Binding a sheet face of a DUF3876 protein

The binder covers a stretch of beta sheet on a DUF3876 domain-containing protein from Bacteroidales, where exposed tyrosines and phenylalanines lie among acidic side chains. It is an 86-residue minibinder that meets this surface with helices 2 and 5. All structures and binding effects here are computed, not measured, and may be mistaken.

Target sequence: MENEIQSYQSFPTAWLGAWESVNGNPDVYIFQEYDSNYYLLAYSYDKESERGDFSCYNVNSDEDGWYIRIGMKYCRLISESSPYGLHITSWGSYMKY

Starting binder: SREERRRRREEFLSRLPPYEAAPLELAFHKIARLLGVDVYELYEEHLRSGEDPRVFLFRVTEEIFDRSPGVREAYAVARAAEEALR

Structure prediction before any mutation:
């Protein structure tokens, strides 16, 4: 299979920008800083305390694609076809803002 | 025009490091959605005000803070964006 070793090098530019969760999970903003450092900023809101928090994750790649780490979990970033566009493992589908 | 508004916003953001711009961008999108307004209209109001974007977002949401759950959530994201830049 052609992508087992090197398929994760090219970052999908369509992922850059602001994304709204369709599952009530954190909305995210994906951006590039400098050369090839990619980040995912997540916004979490707690209704009970009425507090919001940002968390920033490095977007890394391996032989299986792109991911962020949340604690010990690998959460994969995966392109989806319309109407969404982005899926994040454990967080679900996203629509571009 | 929509293209002109987009260009003005991009020019403003180009003056900020991406790490500083990111929480502001997400906050503008979320606040606009929560208030039911076009985000490019919110950007234009910010640019016309001449205020620091964090001050602007805080003011917009704080003035109507007690009126609805959506406004309270908008205020929370503005506050989080301000704290993220410290």
């Amino acid at each position: 299979m052609e992508n087992e070793i090197q398929s994760y090098q090219s970052f999908p530019t369509a992922w850059l920008g602001a994304w709204e969760s369709v599952n009530g999970n954190p909305d995210v903003y994906i951006f590039q800083e400098y050369d090839s450092n990619y980040y995912l900023l997540a916004y979490s809101y707690d209704k009970e305390s009425e507090r919001g928090d940002f968390s920033c994750y490095n977007v890394n790649s391996d032989e299986d694609g792109w991911y962020i780490r949340i604690g010990m979990k690998y959460c994969r970033l995966i392109s989806e076809s319309s109407p969404y566009g982005l899926h994040i493992t454990s967080w679900g589908s996203y629509m571009k803002y | 025009s929509r293209e002109e508004r987009r260009r003005r916003r991009e020019e403003f953001l180009s003056r900020l490091p991406p790490y500083e711009a990111a929480p502001l961008e997400l906050a503008f999108h979320k606040i606009a959605r929560l208030l039911g307004v076009d985000v490019y209209e919110l950007y234009e109001e910010h640019l016309r005000s001449g205020e620091d974007p964090r001050v602007f977002l805080f003011r917009v949401t704080e003035e109507i803070f007690d009126r609805s759950p959506g406004v309270r959530e908008a205020y929370a994201v503005a506050r989080a964006a301000e704290e993220a830049l410290r």

Q: Binder Arg33, in helix 2, forms a salt bridge with target Glu20 and leans on Tyr97. What does R33E do?

A: The candidate is far inferior to the start by the score, and has no reliable bound pose. Reversing the charge probably turns attraction to Glu20 into repulsion.

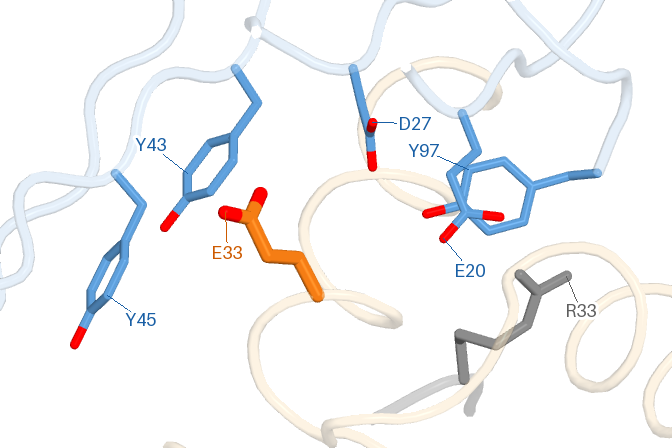
R33E overlaid on the earlier pose, with the old side chain gray, the new one orange, and target residues including Glu20 and Tyr97 blue. These views use one predicted model apiece and draw its polar contacts as dashes; the text follows the consensus of the predictions, so the two can differ.

Q: In binder helix 5, Ala76 touches target Tyr45, while Val77 meets target Tyr43 and makes a backbone hydrogen bond to it. How does A76V/V77E fare?

A: It underperforms badly in silico and cannot be placed with confidence. Burying a charge against Tyr43 may be costly, though neither swap is tested alone.

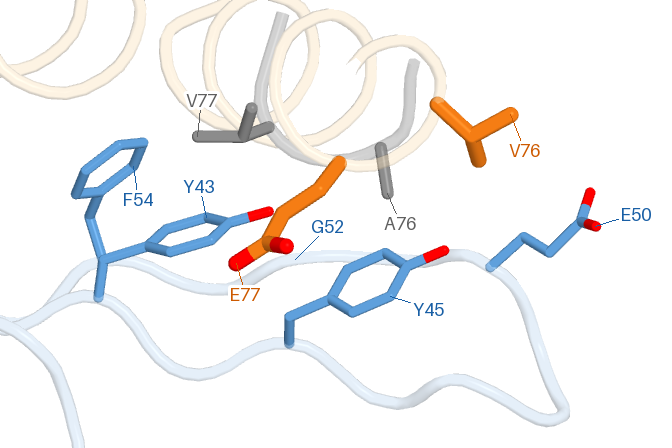
A76V/V77E near target Tyr43, Tyr45 and Glu50.

Q: What if A76L enlarges the binder alanine beside target Tyr45?

A: The score is about level, so the start remains the running best. Leucine still touches Tyr45, but binder Val77 loses its backbone hydrogen bond. Extra bulk seems to offer little here.

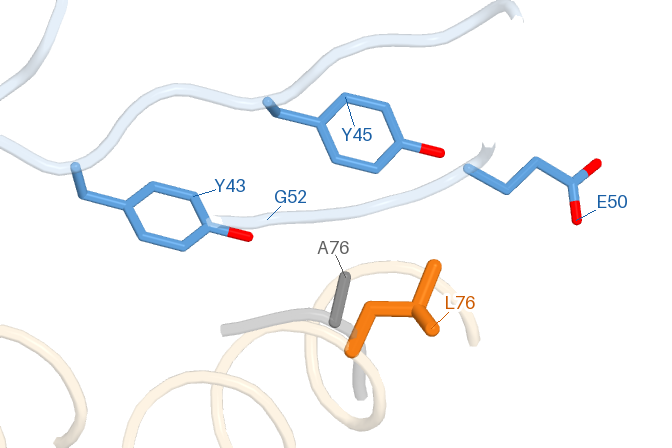
A76L beside target Tyr43 and Tyr45.

Q: Along binder helix 2, Ala22 contacts target Tyr29 and Phe31, and His29 contacts target Ala18 and Tyr97. What follows from A22F/H29V?

A: By the score, this pair is much inferior, and no dependable pose emerges. Phenylalanine may crowd the target's rings, or valine may fall short of histidine's partners.

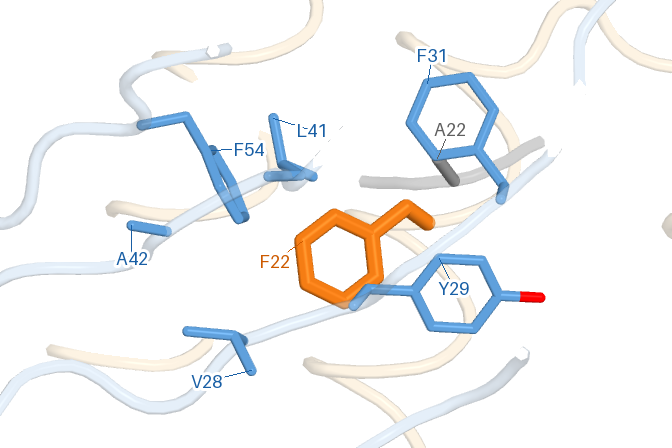
A22F overlaid on the earlier pose, near target Tyr29 and Phe31.

Q: Binder Leu26, midway along helix 2, nestles among target Asp27, Val28, Tyr29 and Phe54. How does L26W compare?

A: It underperforms heavily in silico, leaving the binder's placement uncertain. A large, rigid ring probably keeps the helix from settling onto the sheet.

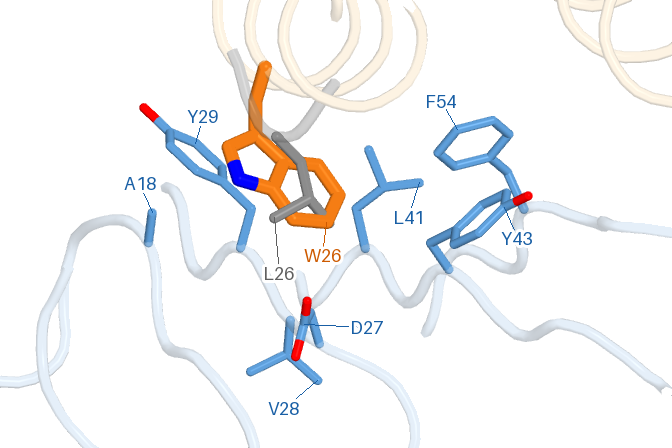
L26W among target Asp27, Val28, Tyr29 and Phe54.

Q: On the same binder helix, Glu25 lies against target Tyr29, while Lys30 touches target Tyr43 and forms a salt bridge with Asp27. What about E25L/K30N?

A: The result is far inferior by the score, with no trustworthy pose. Losing the charge pair is a plausible cause, but the leucine could contribute.

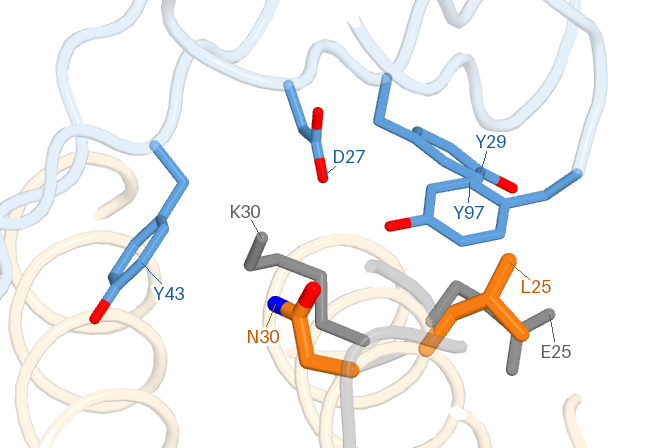
E25L/K30N overlaid on the earlier pose, near target Asp27, Tyr29 and Tyr43.

Q: Binder Pro23, within helix 2, faces target Leu41 and Phe54. What is the effect of P23V?

A: It greatly outperforms the start in silico and becomes the running best. Valine keeps both partners, and binder Tyr19 now reaches target Phe31 and Cys56. Binder Lys30 leaves target Tyr43, and binder Arg79 nears the like-charged target Arg51. Valine supplies the backbone NH that proline lacks, so it may regularize the helix while still suiting this hydrophobic patch.

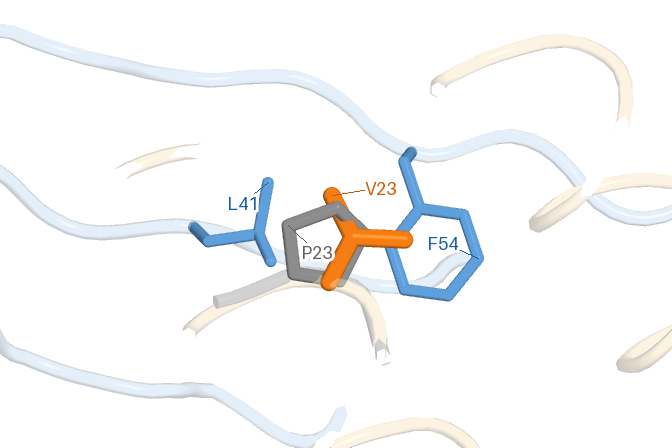
P23V facing target Leu41 and Phe54.

Q: Binder Pro18, early in helix 2, touches target Phe31 and Glu33, and binder Leu26 now has target Leu41 among its neighbors. How does P18K/L26F do?

A: It is far inferior to the running best by the score. Lys18 keeps only Glu33, while Phe26 spreads to target Ala18, Tyr43 and Tyr97. Binder Tyr19 and His29 lose target Phe31 and Ala18, respectively. The ring may displace its neighbors, consistent with the tryptophan result, though the lysine could share the blame.

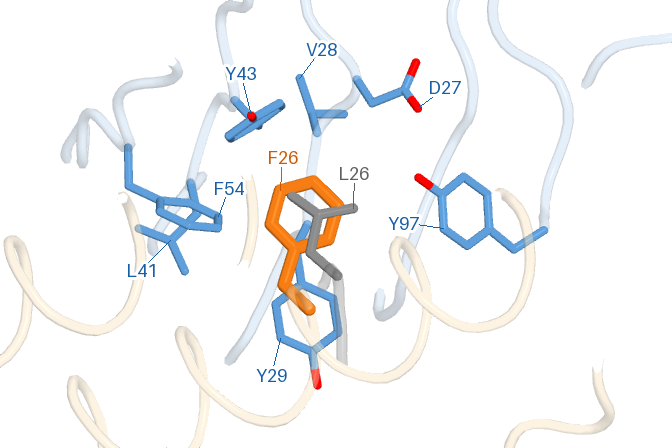
L26F amid target Tyr29, Tyr43, Phe54 and Tyr97.

Q: Binder Glu25 and Ala76 rest against target Tyr29 and Tyr45, respectively. What comes of E25L/A76M?

A: This candidate underperforms in silico. Both new side chains keep the old partners, so the contacts do not explain the drop.

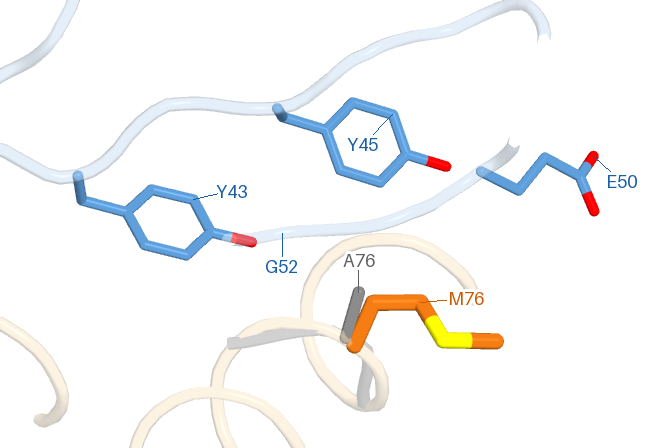
A76M near target Tyr43 and Tyr45.

Q: Binder Arg9, in helix 1, has no lasting target contact, whereas Glu25 adjoins target Tyr29. Where does R9A/E25D stand?

A: Superior by the score, it becomes the running best. Asp25 adds a hydrogen bond to Tyr29, binder Lys30 regains target Tyr43, and binder Arg79 touches target Arg51. The shorter acid may position its carboxylate better, although Ala9, still off the interface, could also matter.

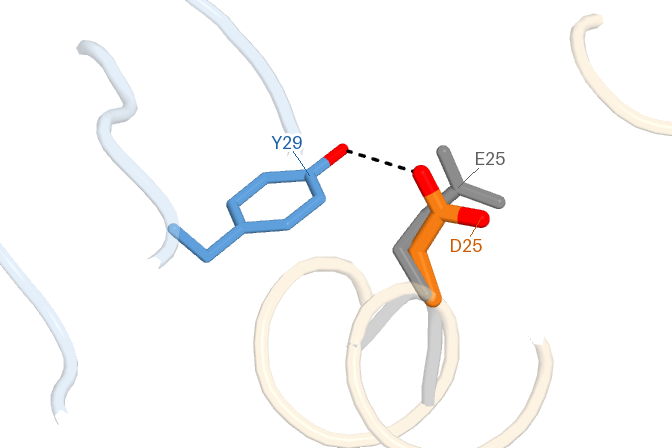
E25D beside target Tyr29.

Q: Binder Ala76 still sits against target Tyr45. What happens with A76E?

A: Performance in silico is essentially unchanged, and the swap is not kept. Glu76 touches target Tyr45 and Arg51, and both it and binder Arg79 hydrogen-bond to the backbone of target Gly52. Binder Ala80 loses Gly52, among other shifts. The cost of stripping water from the charge may offset the gains.

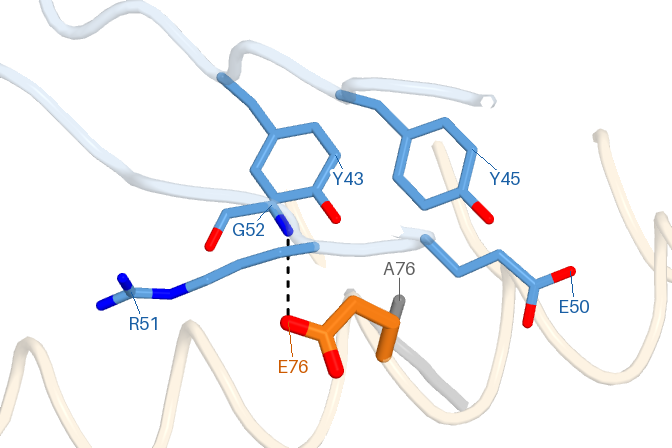
A76E with target Tyr45, Arg51 and Gly52.

Q: Binder Thr61, in helix 4, lies off the interface, and Ala81, in helix 5, only grazes target Phe54. How does T61V/A81V compare?

A: It roughly ties with the running best by the score and is set aside. Val81 meets Phe54 more fully, apparently to little effect, while Val61 stays clear of the target.

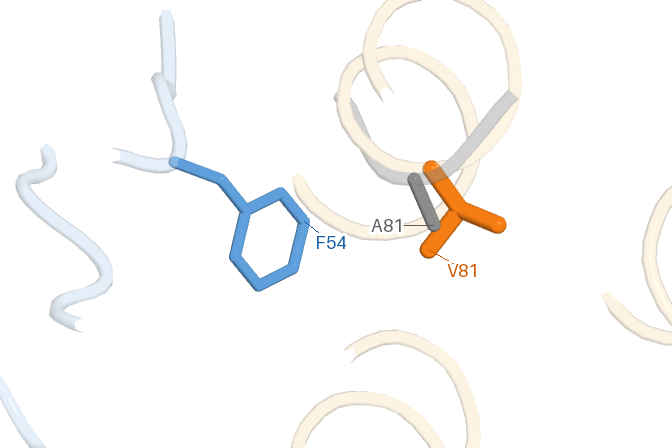
A81V next to target Phe54.

Q: Binder Phe65 occupies a loop with no persistent target contact. What does F65R bring?

A: Little changes in silico, so phenylalanine stays. Arginine finds no partner either, probably because the loop is too far from the target.

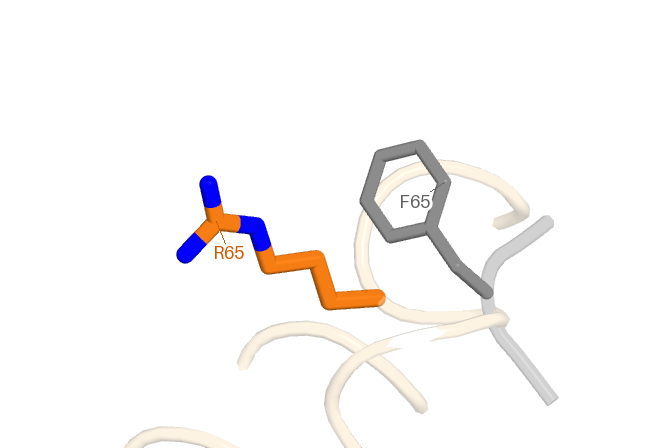
F65R, with no target residue near enough to show.

Q: Binder Lys30 pairs with target Asp27 and touches Tyr43, while binder Ala84, late in helix 5, meets target Phe54. How does K30W/A84W fare?

A: The candidate is inferior by the score. Trp30 keeps both neighbors without the salt bridge, and Trp84 extends to target Ser55 and Cys56. Binder Arg33 picks up Asp27, but binder Asp25 loses its hydrogen bond. The added surface may not repay the disturbed polar contacts, though the swaps cannot be judged separately.

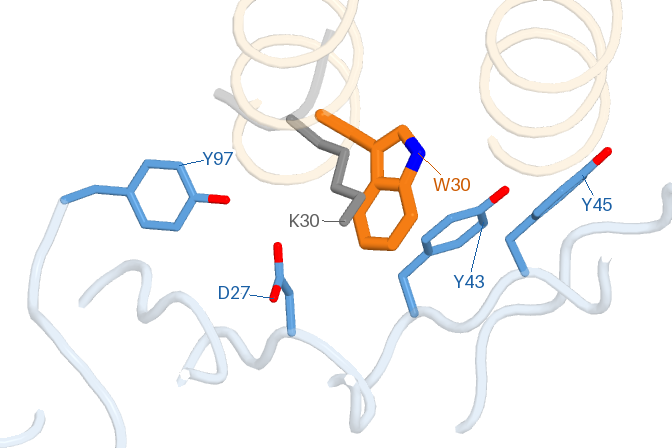
K30W near target Asp27 and Tyr43.

Q: Neither Phe58 nor Thr61, in binder helix 4, consistently touches the target. What results from F58R/T61V?

A: It outperforms the running best in silico and replaces it. Both positions remain off the interface. Binder Val77 recovers its backbone hydrogen bond to target Tyr43, while binder Lys30 and Arg79 ease away from target Tyr43 and Arg51. Direct contacts offer no explanation, but the helices may settle differently. T61V also appeared in a neutral pair, which hints at Arg58 without isolating it.

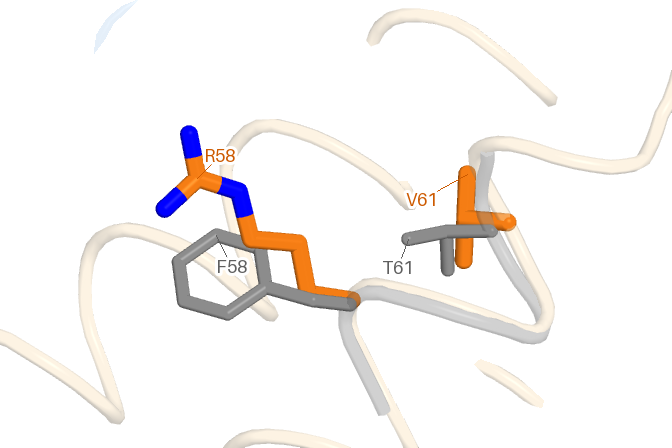
F58R/T61V, with no target residue close enough to draw.

Q: In binder helix 2, Tyr19 contacts target Phe31 and Cys56, and Ala22 abuts target Tyr29 and Phe31. What does Y19K/A22F do?

A: In silico it underperforms by a wide margin. Lys19 merely brushes target Glu33, and although Phe22 retains alanine's partners, binder Pro18 loses Phe31. Removing the tyrosine ring, crowding position 22, or both may loosen this end of the helix.

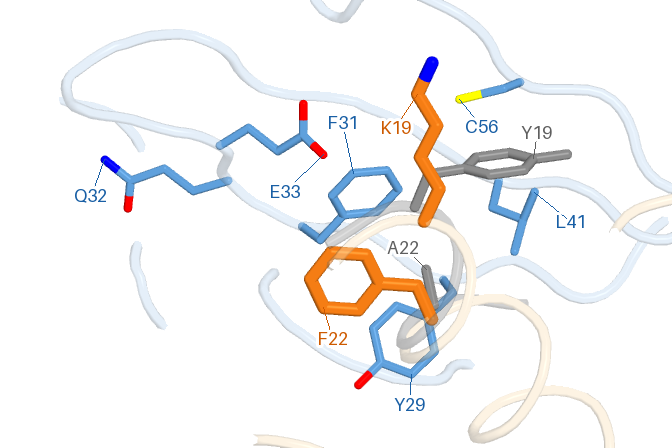
Y19K/A22F near target Tyr29, Phe31, Glu33 and Cys56.

The best design overall carries R9A/P23V/E25D/F58R/T61V. It is far superior to the start by the score, and its interface is predicted with confidence.

Final binder: SREERRRRAEEFLSRLPPYEAAVLDLAFHKIARLLGVDVYELYEEHLRSGEDPRVFLRRVVEEIFDRSPGVREAYAVARAAEEALR

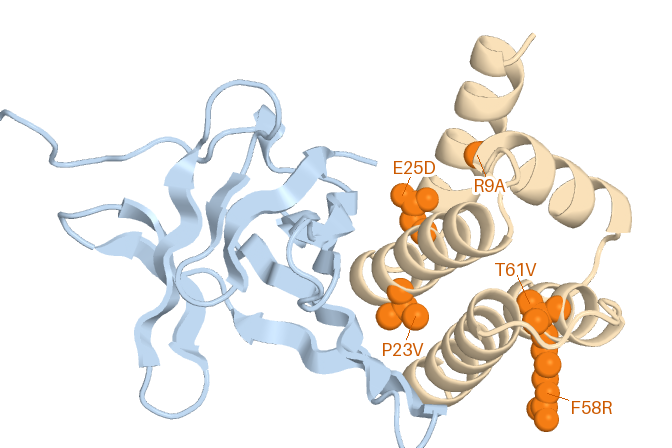
The final complex, with the target pale blue, the binder pale orange, and side chains that differ from the start as orange spheres.

Against this target, the predictions favor a helix 2 with compact hydrophobic side chains at its center: Ala22 against target Tyr29 and Phe31, Val23 against target Leu41 and Phe54, and Leu26 between target Tyr29 and Phe54. Valine in place of proline at 23 is the only gain traced to a single swap. Binder Pro18 and Tyr19 cover target Phe31 at one end.

Around that center, the favored design matches polar partners: binder Asp25 with target Tyr29, and the positive binder residues Lys30 and Arg33 with target Asp27 and Glu20. Helix 5 lays small side chains at 76, 77, 80 and 84 over target Tyr45, Tyr43 and Phe54, and no candidate that enlarges one of them improves predicted binding.

The predictions argue against an acid at binder position 33 and a large aromatic ring at 26. Less certainly, because the evidence comes from paired swaps, they disfavor a ring at 22, leucine at 25, an acid at 77, lysine at 18 or 19, and loss of the positive charge at 30.